Scientist: The target is the transposase from Mycena metata, possibly just one domain of it: MPAFEFTPMREELLNQWTAAFRELVETSMPMENFWTCLFADYWGTFSWRRPFDEDPPNGRDVPEAEELSAEEHRARGRIIAKTNRRIKAYFSYHYHRTNMQLLQS
The starting binder is an 82-residue minibinder, our first reference: MDDENFDEFHKFALERIIKKFERLIEKNGGKMDEEEKEKIKEEVRYRLERFLEYVEEFSGEDSEDAEEIVEDVLNDFFKRVD

Computed backbone of the complex, before any changes:
């Protein structure tokens, strides 16, 4: 699968942030606060424990007791970091693809 | 002024979260009793708290006002869905 493909519910969430992404890039504004809030929105909606290729029932994950072992903390960290990079790639890819289409028309 | 950008995205995410629950209630409003509405309101509280916990994790800064923010948003939500 392409590295920047997401399940429909995950992509629906990401797409709600695309207008803000475009504005920041076009005005050369800092992105740190945008990413912080977008990642918080994403991980507040989808559990890091849920496989990337699955959407939760009813569009959101049910809370779990959150005592994590040291190994679970490391796994969580790796999953979040990897997915956050895929999210950044998603926005970069679609931003440039849209710009190429506008230039060709 | 330095924090206006963060406040803007923070508010955007909160409104996105609230709108999803408002649409859920509107679609089922005529078929949902008060017990079901209360369960959704408690779920909204949990969802807002998780969002703010992640903001603290990704920013590296504690939110001293997190509980107050959640309560203010919930109070506004309750007013709109009653």
Everything we say about structure and effect is what a structure prediction model leads us to expect, and real binding may be different. To begin with positions 17 and 47 of the binder, in helices 1 and 2: does the I17L/R47H candidate bind the target more or less avidly than the reference?

Colleague: Less avidly, by prediction, so the reference stays as it is. In the reference, the side chain of the binder's Arg47 hydrogen-bonds to the backbone of the target's Asp41 and Gly44 and to Thr45, and forms a salt bridge with Asp41. His47 has none of these and rests against Pro63 instead. Position 17 makes only slight contact before and after. Losing the bond to Asp41 probably hurts, but the two replacements are not tested apart here.

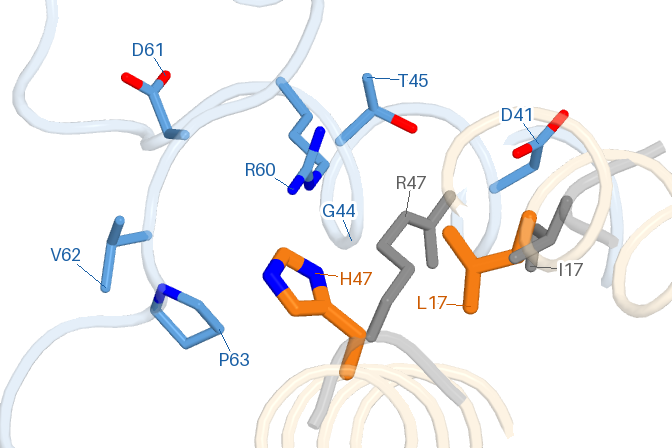
Close-up of I17L/R47H, with the old side chains in gray, the new ones in orange and the target's residues, among them Asp41, Gly44, Thr45 and Pro63, in blue. Only one of the repeated predictions is pictured each time, with dashes for its possible hydrogen bonds; some don't hold up in repeat predictions, and the text doesn't count them.

Scientist: Further along helix 2, is V55N/E57Q predicted to be an improvement on the reference?

Colleague: No, it is a predicted step backward, and the reference is kept. Val55 packs against the target's Ala40, while Asn55 only grazes Thr36, Cys37 and Ala40. Glu57 has a salt bridge with the target's Arg76, which Gln57 replaces with a hydrogen bond. One possible reason is that a polar asparagine suits the neighborhood of Ala40 less well than a greasy valine, but the pair cannot be separated.

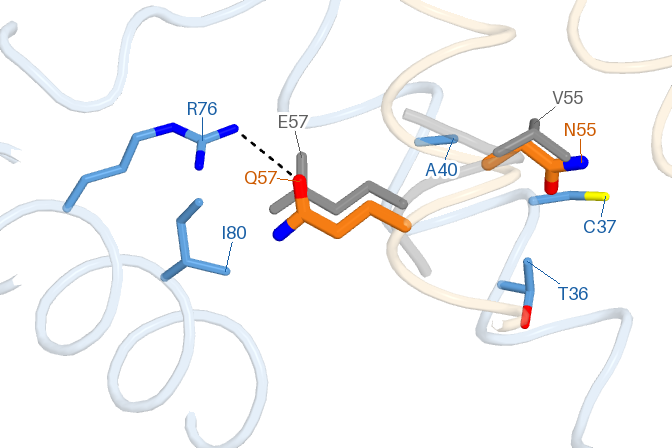
Close-up of V55N/E57Q, with the target's Thr36, Cys37, Ala40, Arg76 and Ile80.

Scientist: Does F21L/R47A, one replacement in each helix, favor binding or disfavor it?

Colleague: It disfavors it strongly, according to the prediction, so we stay with the reference. Phe21 lies against the target's Arg60, and Arg47 makes the polar contacts with Asp41, Gly44 and Thr45 described earlier. The model cannot place this candidate reliably, so its new contacts can't be read. Alanine has neither the charge nor the reach of arginine, which may be part of the trouble. How much Leu21 adds is unknown.

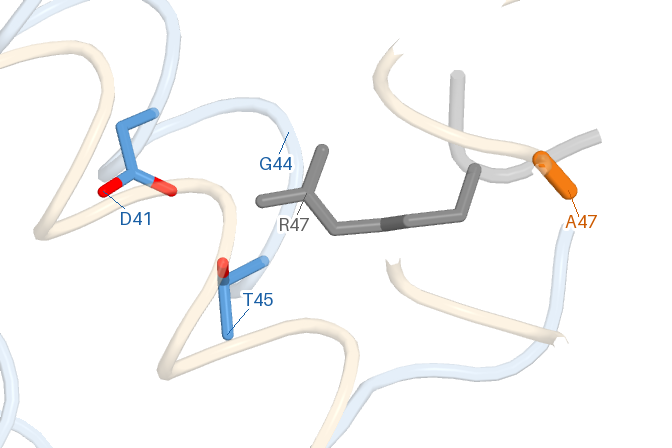
Close-up of R47A, laid onto the earlier design's pose, with the target's Asp41, Gly44 and Thr45.

Scientist: Now position 47 on its own. Does the R47Y candidate bind more or less avidly than the reference?

Colleague: Less avidly, the model predicts, and the reference does not change. Tyr47 still packs against the target's Gly44, but the salt bridge with Asp41 and the hydrogen bonds are gone. With a single replacement, the loss can be assigned to this position. The likely reason is charge: tyrosine is large enough to make contact, but it has no positive charge to offer Asp41.

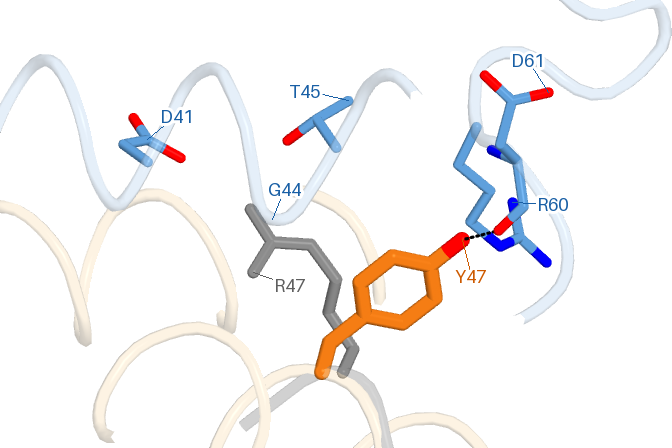
Close-up of R47Y, with the target's Asp41, Gly44, Thr45, Arg60 and Asp61.

Scientist: Would F51G/Y54R, both in helix 2, be an improvement on the reference?

Colleague: No, the prediction is a large step backward, and the reference stands. Phe51 packs on the target's Ala40 and Asp41, and Tyr54 on Ala40, Trp43 and Gly44. Again the candidate has no pose that can be trusted, so only the lost contacts can be discussed. Two aromatic rings leave a largely nonpolar patch at once, which probably matters, though neither change is isolated.

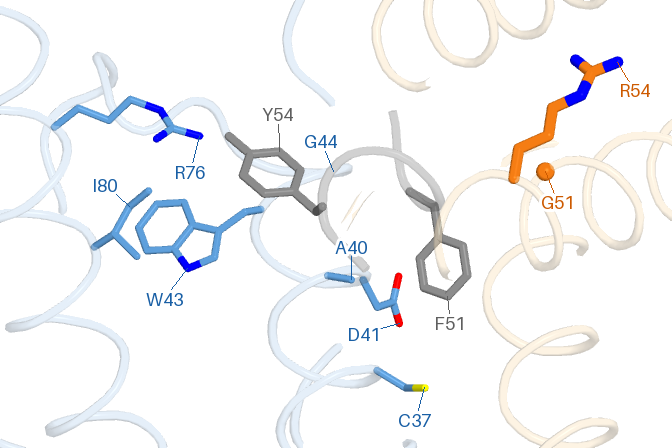
Close-up of F51G/Y54R, laid onto the earlier design's pose, with the target's Cys37, Ala40, Asp41, Trp43, Gly44, Arg76 and Ile80.

Scientist: Does R50N, also in helix 2, favor binding or disfavor it?

Colleague: Neither, it seems: the candidate is predicted to be about level, and the reference is retained. Arg50 packs on the target's Gly44, and its side chain hydrogen-bonds to that residue's backbone. Asn50 gives this up and sits against Pro63. Nearby, the binder's Tyr46 gains a hydrogen bond to the backbone of Pro63, and Arg16 gains one to Thr45. These gains may offset the loss.

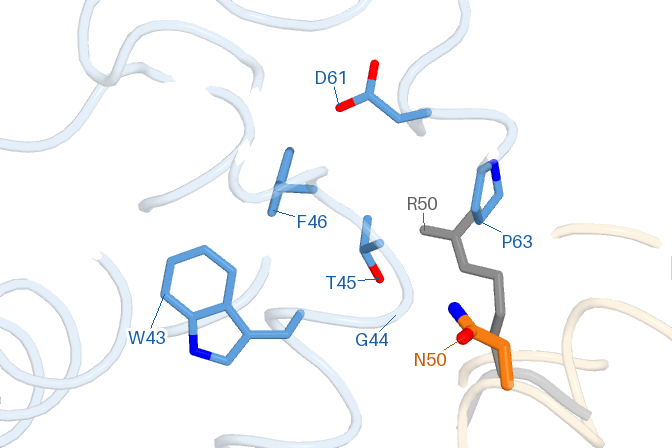
Close-up of R50N, with the target's Trp43, Gly44, Thr45, Phe46, Asp61 and Pro63.

Scientist: Back in helix 1, does the R16V candidate bind more or less avidly than the reference?

Colleague: Less avidly, by prediction, so nothing is carried forward. Arg16 packs on the target's Leu13, Gln16 and Asp41 and has a salt bridge with Asp41. Val16 touches Trp17 instead, and the whole binder shifts in its predicted pose. Phe21 loses Arg60, and Arg47 loses its hydrogen bond to the backbone of Gly44. Valine is uncharged and shorter, so it cannot replace the bond to Asp41, and that is the likeliest cause.

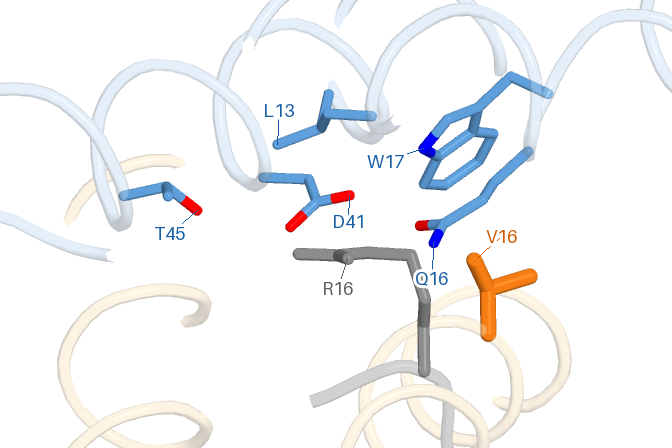
Close-up of R16V, with the target's Leu13, Gln16, Trp17, Asp41 and Thr45.

Scientist: Is F12L, in the same helix, predicted to be an improvement on the reference?

Colleague: No, it is roughly equal in the prediction, and the reference stays. Phe12 packs on the target's Gln16 and Trp17, and Leu12 keeps only Trp17. Leucine is still greasy and fairly large, which may be enough for this spot.

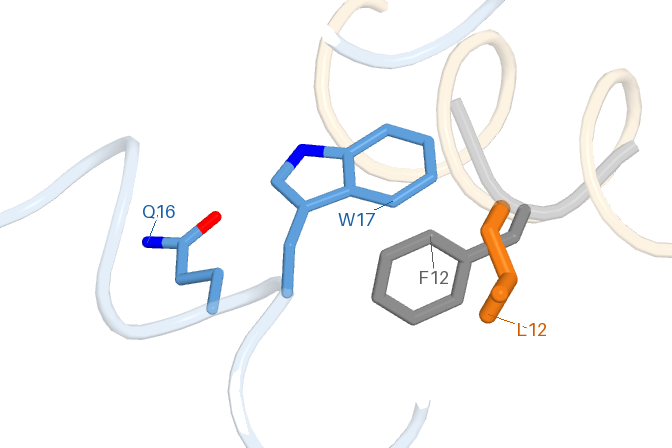
Close-up of F12L, with the target's Gln16 and Trp17.

Scientist: Does Y54F favor binding or disfavor it?

Colleague: Neither, as far as the model can tell, and the reference is not replaced. Phe54 packs on the same three target residues as Tyr54 does: Ala40, Trp43 and Gly44. The change removes only a hydroxyl group, so the aromatic ring appears to do most of the work here.

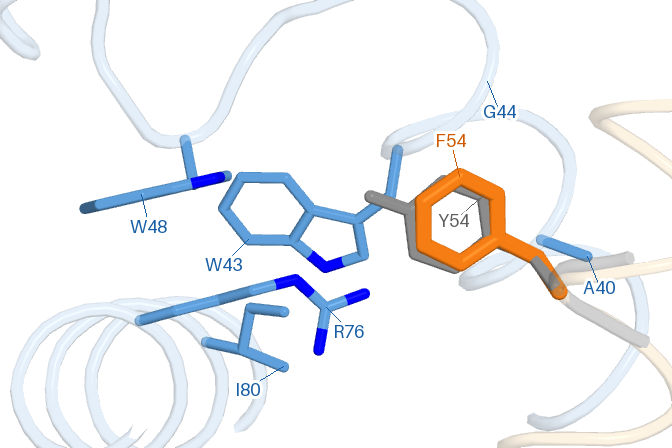
Close-up of Y54F, with the target's Ala40, Trp43, Gly44, Trp48, Arg76 and Ile80.

Scientist: Toward the end of helix 1, does the L24E candidate bind more or less avidly than the reference?

Colleague: More avidly, the model predicts, so L24E is carried forward and this candidate becomes the reference. Leu24 has no lasting contact with the target, whereas Glu24 forms a salt bridge with the target's Arg60. Arg16 also gains a hydrogen bond to Thr45. Opposite charges meeting at a formerly idle position is the natural explanation, and here the replacement is tested alone.

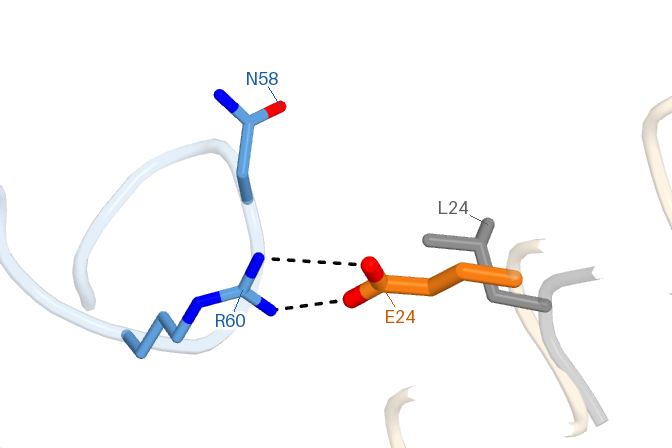
Close-up of L24E, with the target's Asn58 and Arg60.

Scientist: With Glu24 in place, would F6M/K20Q in helix 1 be an improvement?

Colleague: Yes, a predicted improvement, and both replacements join the reference. Met6 packs on the target's Asn33 just as Phe6 does. The side chain of Lys20 hydrogen-bonds to the backbone of Gly59. Gln20 keeps that bond and also packs on Arg60. Removing a positive charge close to Arg60 may help, but the credit cannot be divided between the two.

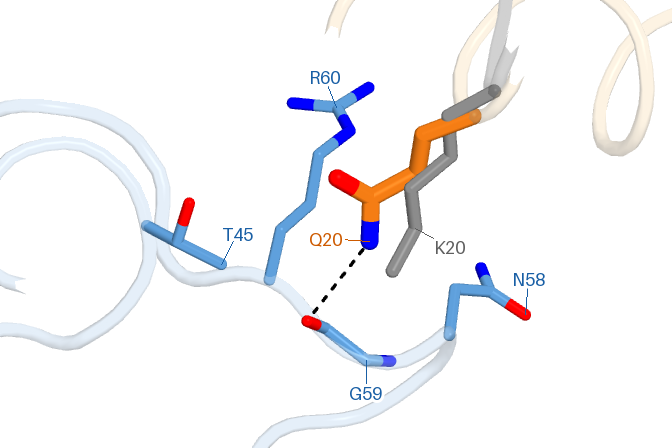
Close-up of K20Q, with the target's Thr45, Asn58, Gly59 and Arg60.

Scientist: Near the start of helix 1, does N5Q favor binding or disfavor it?

Colleague: Neither, by prediction, and the reference is unchanged. Asn5 only brushes the target's Met29, Pro30 and Asn33. The longer Gln5 hydrogen-bonds to Asn33 and to the backbone of Pro30, yet the binder's His10 loses its packing on Cys37. The two effects may cancel.

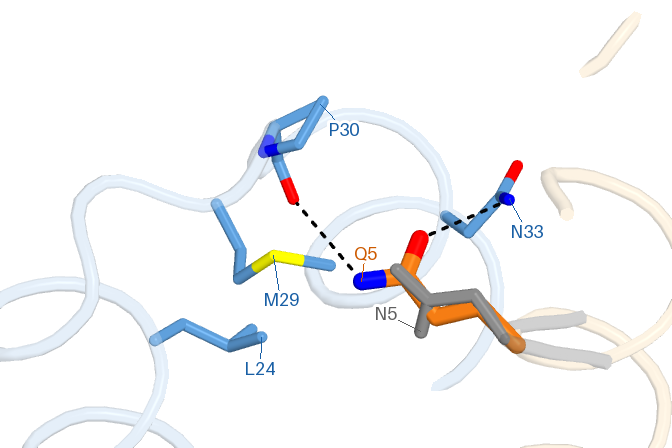
Close-up of N5Q, with the target's Leu24, Met29, Pro30 and Asn33.

Scientist: Does the I17K/E24Y candidate bind more or less avidly than the reference?

Colleague: Far less avidly, in the model's estimate, so the reference is kept. Lys17 does gain a salt bridge with the target's Asp41, but Tyr24 has no steady contact where Glu24 holds Arg60. The pose shifts as well, and Phe12 loses both Gln16 and Trp17. The lost charge pairing with Arg60 may contribute, though the pair doesn't show which replacement does the damage. A new salt bridge is clearly no guarantee of a better prediction.

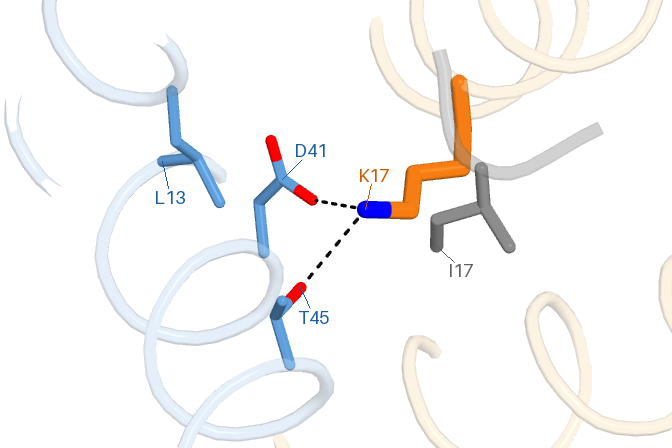
Close-up of I17K, with the target's Leu13, Asp41 and Thr45.

Scientist: Is F58V, late in helix 2, predicted to be an improvement on the reference?

Colleague: No, it is a large step backward in the prediction, and the reference holds. Phe58 packs on five target residues: Thr36, Phe39, Ala40, Trp43 and Ile80. Val58 keeps only Thr36. Tyr54 picks up Phe39 but lets go of Gly44, and Val55 loses Ala40. Valine is probably too small to fill the space that the phenylalanine ring occupies.

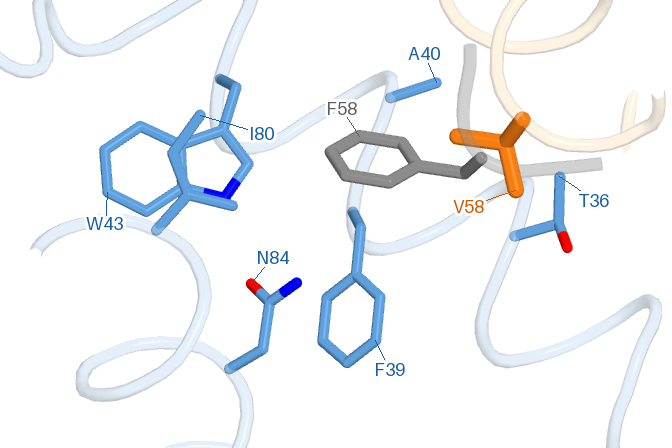
Close-up of F58V, with the target's Thr36, Phe39, Ala40, Trp43, Ile80 and Asn84.

Scientist: Does E24A/Y54M favor binding or disfavor it?

Colleague: It disfavors it, by prediction, and we keep the reference. Ala24 cannot form the salt bridge with the target's Arg60, and Gln20 loses its contacts with Gly59 and Arg60. Met54 still packs on Ala40 and Trp43 but not on Gly44. The missing negative charge at position 24 is a plausible cause, but the loss of the aromatic ring could matter too.

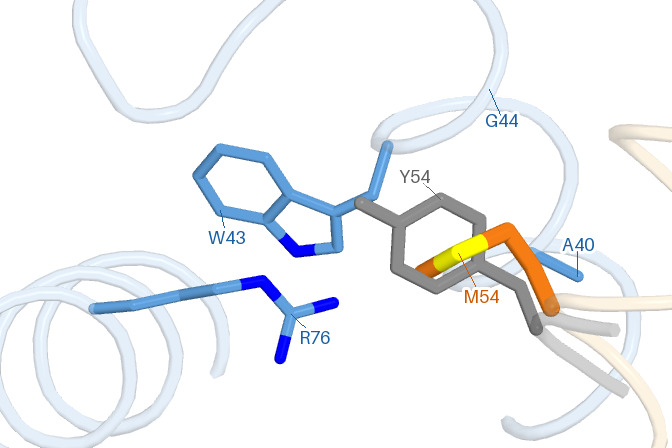
Close-up of Y54M, with the target's Ala40, Trp43, Gly44 and Arg76.

Scientist: What of Y46K in helix 2: does that candidate bind more or less avidly than the reference?

Colleague: About equally avidly, the model predicts, so the reference remains. Tyr46 packs on the target's Pro63, and Lys46 hardly reaches it. That contact is perhaps worth little by itself.

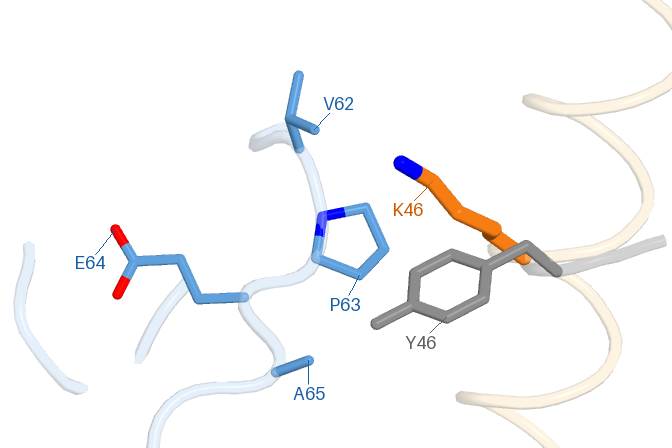
Close-up of Y46K, with the target's Val62, Pro63, Glu64 and Ala65.

Scientist: And I17R, tested alone, is it predicted to be an improvement on the reference?

Colleague: No, a large step backward is predicted, and the reference stays. Ile17 makes only slight contact with the target's Asp41, and Arg17 gains a hydrogen bond to Thr45. In exchange, Arg16 loses its packing on Asp41 and its own bond to Thr45, while Arg47 ends up near Arg60, where like charges repel. An extra positive charge among these arginines probably upsets an arrangement that already works.

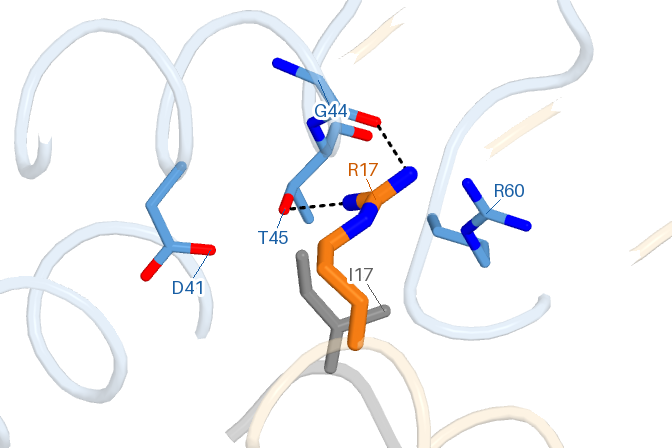
Close-up of I17R, with the target's Asp41, Gly44, Thr45 and Arg60.

Scientist: Does Y54F/E57L favor binding or disfavor it?

Colleague: Neither, it seems, by prediction, and the reference goes on unchanged. Phe54 again packs on the target's Ala40, Trp43 and Gly44. Leu57 just grazes Arg76, so the salt bridge made by Glu57 is lost at no visible cost. That bridge may count for little, perhaps because the neighboring packing is intact.

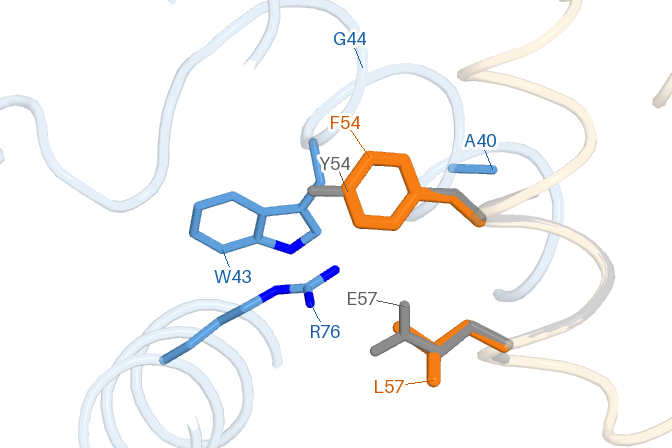
Close-up of Y54F/E57L, with the target's Ala40, Trp43, Gly44 and Arg76.

Scientist: Does the H10A/R50K candidate, with one replacement in each helix, bind more or less avidly than the reference?

Colleague: More avidly, by prediction, so both replacements are carried forward. Lys50 keeps what Arg50 does in the reference, packing on the target's Pro63 and hydrogen-bonding to the backbone of Glu64. Ala10 only skims Cys37, where His10 packs, but Met6 now packs there. Some contacts disappear, including the salt bridge between Glu43 and Arg60, so the contacts do not really explain the gain, and the pair leaves the credit open.

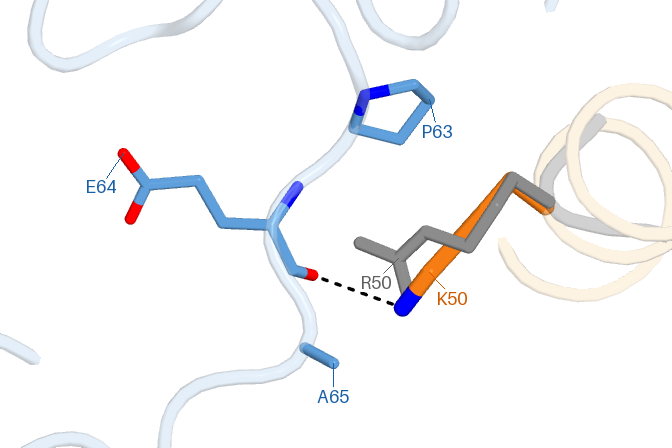
Close-up of R50K, with the target's Pro63, Glu64 and Ala65.

Scientist: Which design is the overall best, then?

Colleague: That last candidate. It carries F6M, H10A, K20Q, L24E and R50K, and it is predicted to be far better than the starting design, with a confidently modelled interface.
The final sequence is: MDDENMDEFAKFALERIIKQFEREIEKNGGKMDEEEKEKIKEEVRYRLEKFLEYVEEFSGEDSEDAEEIVEDVLNDFFKRVD

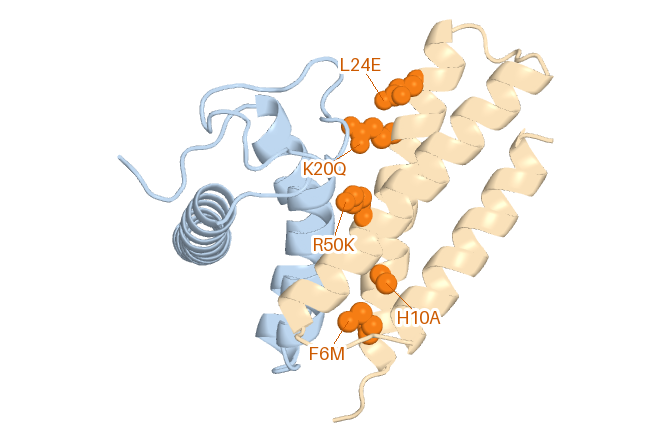
The whole final complex, with the target in pale blue, the binder in pale orange and the side chains that differ from the start as orange spheres.

Scientist: What does this target want from a binder?

Colleague: The predictions favor aromatic bulk on helix 2, facing the target's Ala40 and Trp43. Position 58 needs a large ring, since valine alone costs a great deal. Position 54 accepts phenylalanine as readily as tyrosine, while arginine and methionine there appear only in pairs that do worse. Phe51 also looks useful, but it is tested only alongside a change at 54.

The target's Asp41 calls for positive charge. Arginine is favored at 16 and at 47, where valine and tyrosine respectively do worse as single changes. More positive charge nearby is no bonus: arginine at 17 is strongly disfavored, and lysine there belongs to a pair that also falls far behind.

The target's Arg60 calls for the opposite, a negative charge. Glutamate at 24 helps on its own, and both candidates that remove it do worse, though each carries a second change. Glutamine at 20 fits beside it, with the credit shared with Met6.

Other positions are more forgiving. Leucine at 12, glutamine at 5, lysine at 46 and asparagine at 50 all come out about level, as does losing the salt bridge from position 57 when Phe54 is present. Lysine at 50 and alanine at 10 arrive together in a better design, so their separate worth is unknown.

What to avoid, then, is shrinking the ring at 58, giving up the arginines that face Asp41, or crowding them with another positive charge. A new hydrogen bond or salt bridge should also be weighed against whatever it displaces.